# Fitting a minibinder to a DUF2493 protein from Klosneuvirinae

The surface covered by this binder is a mostly helical patch on a DUF2493 domain-containing protein from Klosneuvirinae. Two stretches of the target chain form it, mixing lysines and an aspartate with small polar and hydrophobic side chains. The binder has 72 residues and three helices.

Target sequence: MVNEKHVGIVGYRDYHNYNEFCKIIKEWILKNGNIDMIISGGCKGTDTLAEKYAKENNIPIKLFLPDWDKYGDSAGPIRNKEIVNSSTHLIALPSKKSKGTYTTIQMAKKKKIPIMEKCID

Starting binder sequence: MIEVSKEELEFYVKKMKKVFENVKTIDDLEDAFLILLSILIMNPEDERTALLYILGFSEYAKRKIKEILEAQ

Structure prediction before any mutation:
């Protein structure tokens, strides 16, 4: 039986502290084991940190980019649902200044996947 | 009172197709609702546009519920 861990990483779009980010990911790995794939939304901030981490550690990454042309205002939320649907686990780095990450957390709770939630401010 | 044409309503109903993509049962309707909430939260527009999203969602949900019940 293959227990691959496909970890969605979502969070604040103005979060740039890579050293803190790495500590959070290493803490997750200590608790849960190795990450087999990172799933990211391809945006700024947390998503960019996740892409950098994946590259530096040779972890496969899967990107779910919003299709603004096709879905307009719905593109982000639809992409966030796709992230959750493709994830076995979620790491969420919300900010008090951000509302969108909390709706993604709720989607993950409904799907009953494990979530590590760490507010970065 | 807000006036909404058939064409305008149907435009927003069509936007909901992807939102309801994985809704197969009545219990799945919460998934679609969470996407609607995310749209309204992440893209704060004028009150009329928010209402149109809600009306399109409501009309699509009505059609989807009928579809689910008729398949049983």
């Amino acid at each position: 039986m293959v227990n691959e861990k496909h970890v969605g990483i979502v969070g604040y779009r103005d979060y740039h502290n890579y050293n803190e980010f790495c500590k959070i990911i290493k803490e997750w790995i200590l608790k849960n084991g190795n990450i087999d794939m990172i799933i990211s939304g391809g945006c700024k901030g947390t998503d960019t940190l996740a892409e950098k981490y994946a590259k530096e550690n040779n972890i496969p990454i899967k990107l779910f980019l919003p299709d603004w042309d096709k879905y307009g205002d719905s593109a982000g939320p639809i992409r966030n649902k796709e992230i959750v649907n493709s994830s076995t686990h979620l790491i969420a780095l919300p900010s008090k200044k951000s509302k969108g990450t909390y709706t993604t957390i709720q989607m993950a709770k409904k799907k009953k996947i494990p979530i590590m939630e760490k507010c970065i401010d | 009172m807000i006036e909404v044409s058939k064409e305008e309503l149907e435009f927003y109903v069509k936007k909901m197709k992807k939102v309801f993509e994985n809704v197969k049962t009545i219990d799945d309707l919460e998934d679609a609702f969470l996407i609607l909430l995310s749209i309204l939260i992440m893209n704060p527009e004028d009150e009329r546009t928010a209402l149109l999203y809600i009306l399109g969602f409501s009309e699509y949900a009505k059609r989807k519920i009928k579809e689910i019940l008729e398949a049983q």

All structures and outcomes here are computed rather than measured, so real binding may differ. The starting design cannot be placed on the target with confidence. Each variant changes the running best, initially that starting design, and is compared with it.

## Ser38 to Gly

Changing Ser38 to Gly in binder helix 2 is expected to help. The binder now settles into a position, with Gly38 grazing the target's Pro77 and Thr103. Glycine has no side chain, so it may let the helix lie closer than serine allows. This variant becomes the running best.

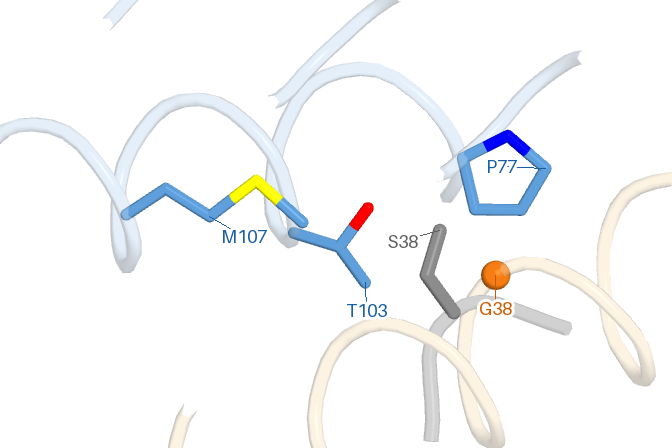
Ser38 to Gly near Pro77, Thr103 and Met107, with the old side chain gray, the new one orange and target residues blue. Only one of the repeated predictions is pictured each time, with dashes for its possible hydrogen bonds; the description keeps to bonds found in a majority of the models.

## Glu30 to Arg

With Glu30 changed to Arg in helix 2, predicted affinity is lower. Glu30 rests against the target's Lys110, whereas the arginine variant has no reliable placement. Repulsion between arginine and lysine is a likely cause. Glu30 stays.

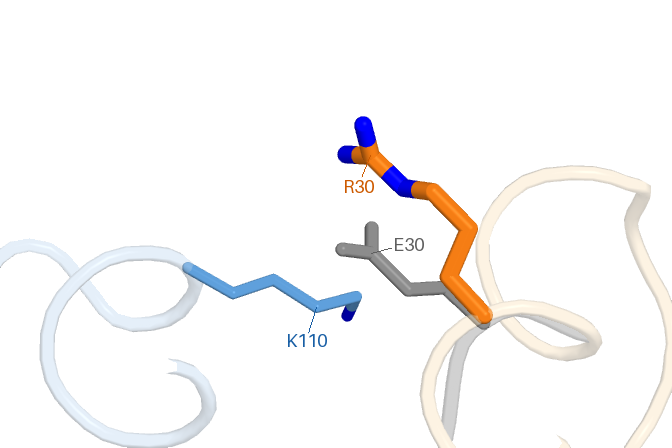
Glu30 to Arg beside target Lys110.

## Asn43 to Glu

Asn43 to Glu, in the loop after helix 2, is predicted to destabilize the complex. Asn43 hydrogen-bonds to the backbone of the target's Asp73, and with glutamate the binder's position becomes uncertain. A negative charge probably sits poorly beside the aspartate. The change is dropped.

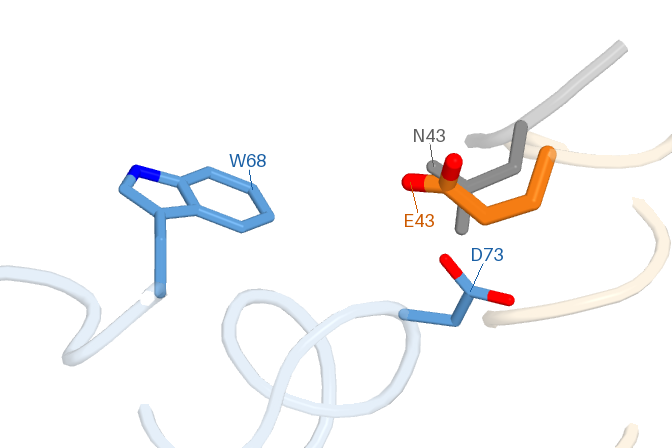
Asn43 to Glu near target Trp68 and Asp73.

## Ile41 to Met

Replacing Ile41 with Met in helix 2 leaves predicted affinity about the same. Both side chains lean on the target's Lys99, whose hydrocarbon stem seems to accept a branched or a straight neighbor. The running best keeps isoleucine.

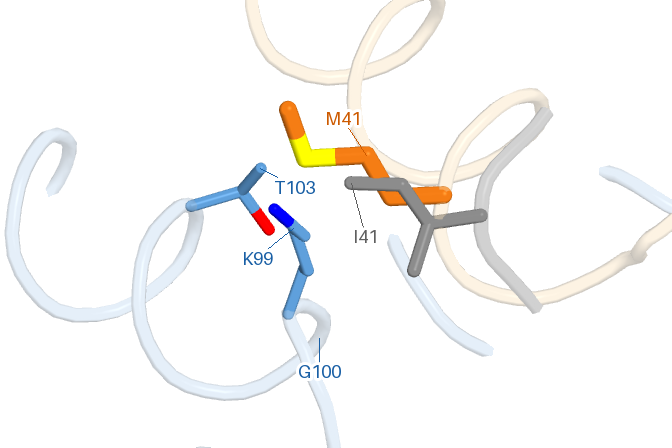
Ile41 to Met near target Lys99, Gly100 and Thr103.

## Lys18 to Pro

Lys18 to Pro, in helix 1, ranks better and is carried forward. Both residues lie against the target's Tyr71, so the contacts do not explain the gain. Proline often strains a helix, but its ring can stack well on an aromatic, and here it also removes a positive charge near a lysine-rich surface.

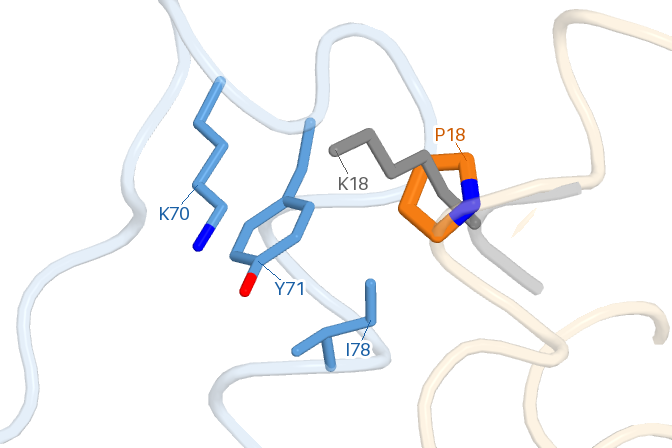
Lys18 to Pro near target Lys70, Tyr71 and Ile78.

## Glu21 to Tyr and Glu30 to Tyr

Changing both Glu21 in helix 1 and Glu30 in helix 2 to Tyr is expected to hurt. Position 21 gives up its hydrogen bond to the target's Tyr71. Tyr30 still meets target Lys110, and the binder's Leu37 newly touches Thr103. The lost bond or the removal of acidic groups could be responsible, and neither change is kept.

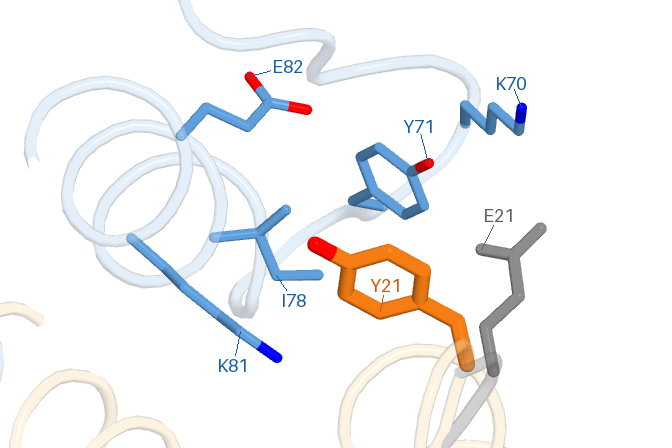
Glu21 to Tyr near target Lys70, Tyr71, Ile78, Lys81 and Glu82.

## Val19 to Ala, Glu30 to Ile, Leu34 to Met and Asn43 to Arg

Together, Val19 to Ala in helix 1, Glu30 to Ile and Leu34 to Met in helix 2, and Asn43 to Arg in the loop rank worse. Position 19 still brushes the target's Ser74, and position 30 still meets Lys110. Where Leu34 covers Gln106 and Met107, Met34 covers Met107 and Lys110. Arg43 lets go of Asp73.

Elsewhere, the binder's Glu21 and Ile35 gain packing against Tyr71 and Ser74, respectively, but its Asp31 no longer rests on Lys110 and its Met42 leaves Gly76 and Pro77. The helix may have shifted, though no single change can be blamed. The set is discarded.

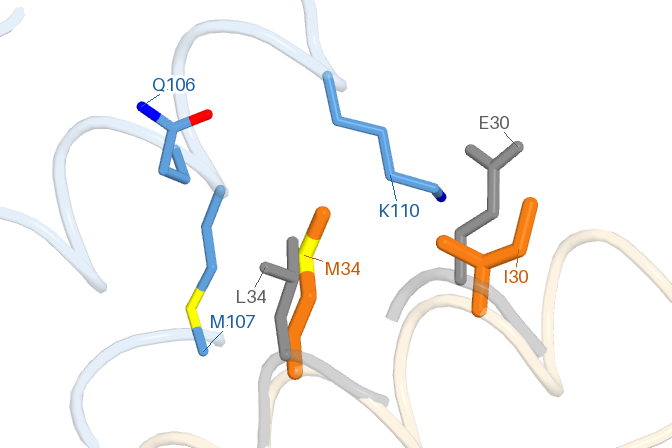
Leu34 to Met and Glu30 to Ile near target Gln106, Met107 and Lys110.

## Val13 to Ala and Ile41 to Ala

Val13 to Ala in helix 1, paired with Ile41 to Ala in helix 2, makes little predicted difference. Position 13 has no lasting contact either way, and even alanine at 41 reaches the target's Lys99, suggesting that bulk matters little there. The running best is unchanged.

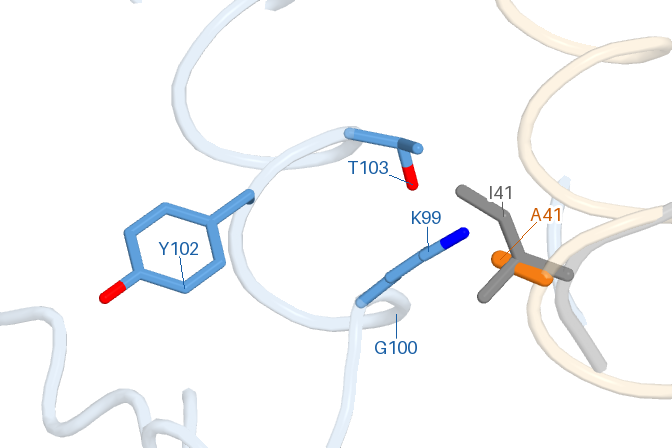
Ile41 to Ala near target Lys99, Gly100, Tyr102 and Thr103.

## Phe20 to Val, Ile39 to Thr, Ser58 to Ala and Arg63 to Lys

Phe20 to Val in helix 1, Ile39 to Thr in helix 2, and Ser58 to Ala and Arg63 to Lys in helix 3 are jointly predicted to stabilize the complex. Only position 39 steadily touches the target. Isoleucine sits against Asp73 and Ser74, while threonine, also branched, keeps the Asp73 contact and hydrogen-bonds to Ser74.

The binder's Asp27 gains a backbone hydrogen bond with target Lys110, Glu30 gains a salt bridge to it, and Leu37 reaches Thr103. Asp31 loses its packing against Lys110, and Met42 its contact with Gly76. Threonine's hydroxyl is a plausible contributor but is not tested alone. All four changes enter the running best.

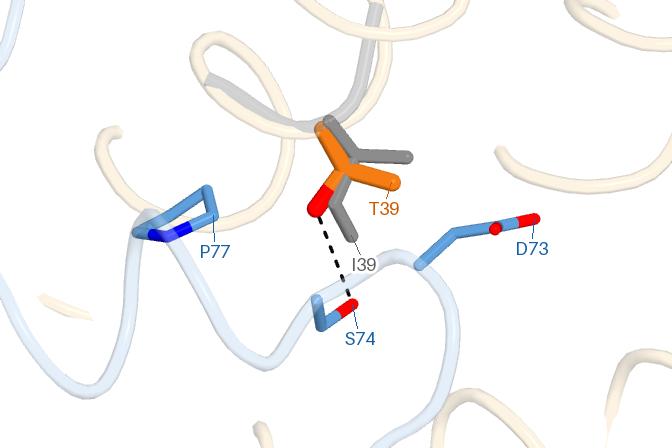
Ile39 to Thr near target Asp73, Ser74 and Pro77.

## Met16 to Thr and Thr39 to Asn

Predicted affinity is far lower with Met16 to Thr in helix 1 and Thr39 to Asn in helix 2. Beforehand, Met16 skims the target's Ser74, and Thr39 hydrogen-bonds to it while touching Asp73. Afterward, the binder has no dependable placement. Asparagine may fit poorly where isoleucine and threonine both fit, or Thr16 may disturb its helix. Both are dropped.

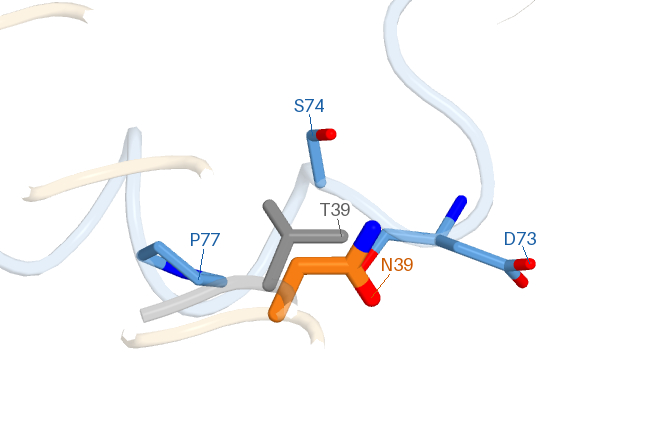
Thr39 to Asn near target Asp73, Ser74 and Pro77.

## Leu9 to Ile

Leu9 to Ile, in helix 1, ranks about level with the running best. Neither of these similar hydrophobic side chains holds a contact with the target. Leu9 remains.

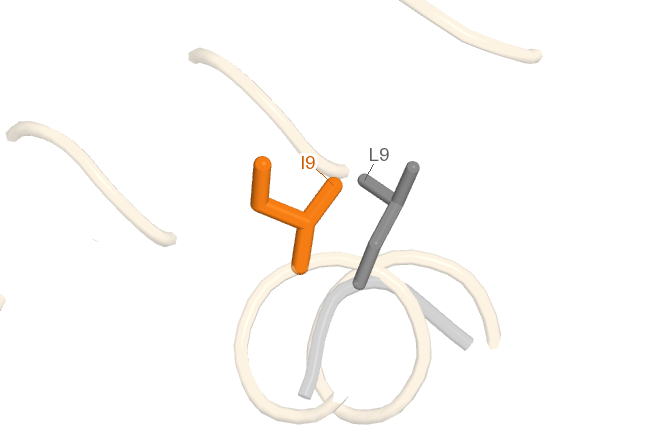
Leu9 to Ile, with no target residue near enough to draw.

## Asp31 to Gln

Turning Asp31 into Gln in helix 2 is expected to hurt greatly. Aspartate rests against the target's Lys81 and forms salt bridges with Lys81 and Lys110. Neutral glutamine touches Lys81 and Met107 but cannot pair charges, and the binder's Asp27 also loses its salt bridge and backbone hydrogen bond with Lys110. The charge at 31 seems to hold this whole network together, and Asp31 stays.

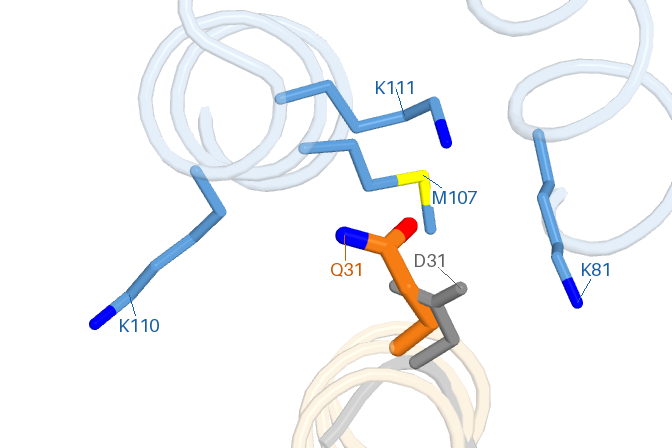
Asp31 to Gln near target Lys81, Met107, Lys110 and Lys111.

## Ile41 to Ala and Tyr60 to Leu

With Ile41 to Ala in helix 2 and Tyr60 to Leu in helix 3, predicted affinity is higher, and both are carried forward. Ala41 keeps the contact with target Lys99, while position 60 has no lasting contact before or after. The binder's Met42 regains Gly76 as Leu37 leaves Thr103. Since Ala41 made little difference in its earlier pairing, Leu60 or the intervening changes may matter, but the contacts do not settle this.

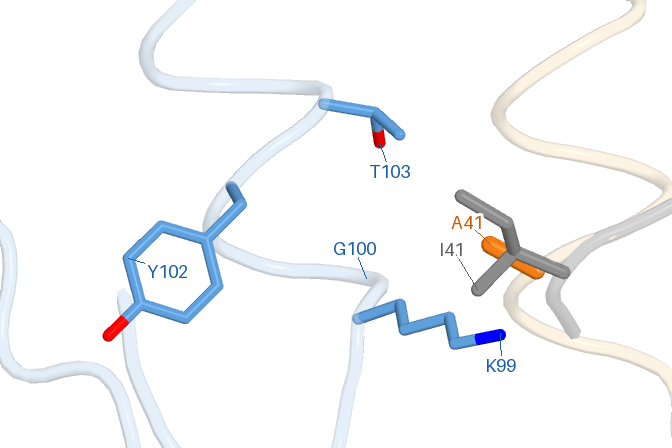
Ile41 to Ala near target Lys99, Gly100, Tyr102 and Thr103.

## Leu9 to Ile and Val13 to Ala

Combining Leu9 to Ile with Val13 to Ala, both in helix 1, is expected neither to help nor to hurt much. Neither position engages the target, before or after, and the pair is not kept.

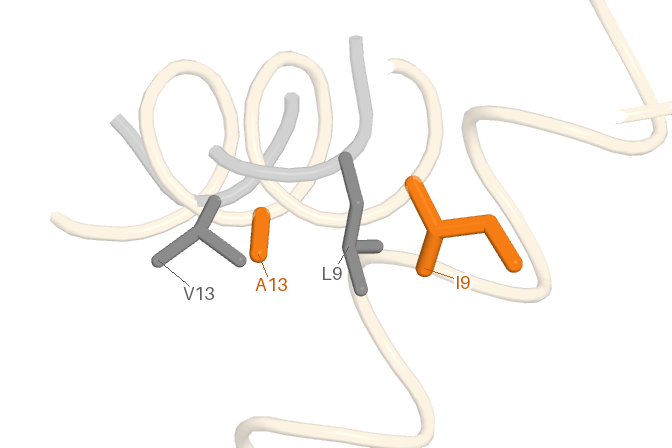
Leu9 to Ile and Val13 to Ala, with no target residue close enough to show.

## Asn43 to Lys

Predicted affinity hardly moves when the loop's Asn43 becomes Lys. Lysine stays against the target's Asp73 but loses the hydrogen bond to its backbone. Attraction between opposite charges may offset that loss, although no salt bridge appears. Asn43 is retained.

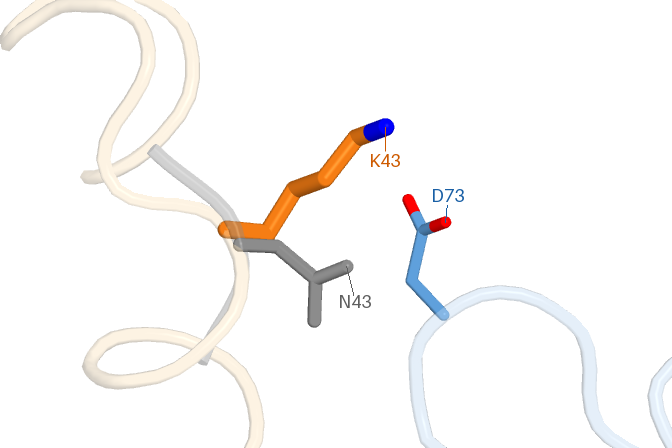
Asn43 to Lys beside target Asp73.

## Glu70 to Ala

Glu70 to Ala, in helix 3, ranks about the same. Neither residue has a persistent target contact, so this charge seems dispensable. The running best stands.

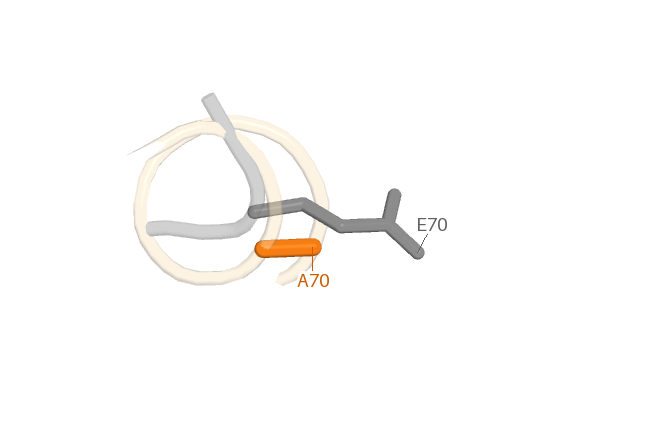
Glu70 to Ala, with no target residue within drawing range.

## The final design

The overall best carries Lys18 to Pro, Phe20 to Val, Ser38 to Gly, Ile39 to Thr, Ile41 to Ala, Ser58 to Ala, Tyr60 to Leu and Arg63 to Lys. It ranks far better than the start, and its interface is predicted with confidence.

Final binder sequence: MIEVSKEELEFYVKKMKPVVENVKTIDDLEDAFLILLGTLAMNPEDERTALLYILGFAELAKKKIKEILEAQ

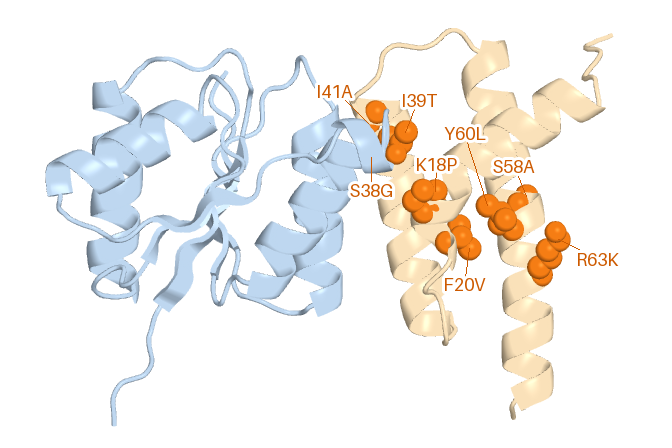
The final complex, with the target pale blue, the binder pale orange and side chains that differ from the start as orange spheres.

## What this target wants

The predictions favor a binder whose helix 2 carries most of the interface. At one end, they favor acidic side chains at binder positions 27, 30 and 31 facing the target's Lys110, with Asp31 also bridging to Lys81. Removing the charge at 31 or reversing it at 30 is expected to hurt.

Farther along, the modelled fit is hydrophobic and close: binder Leu34 on target Gln106 and Met107, Ile35 on Pro77 and Ile78, and Met42 on Gly76 and Pro77. Glycine is favored over serine at 38, whereas position 41 accepts small or larger nonpolar residues against Lys99. From helix 1, proline is favored over lysine at 18, against target Tyr71.

Around the target's Asp73 and Ser74, the preferred design offers hydrogen bonds from Thr39, Asn43 and Tyr53. Asparagine at 39 is suspect, though never tested alone. Lysine is tolerated at 43, but the predictions argue against an acid there, where the binder's Glu45 already places a negative charge close to Asp73.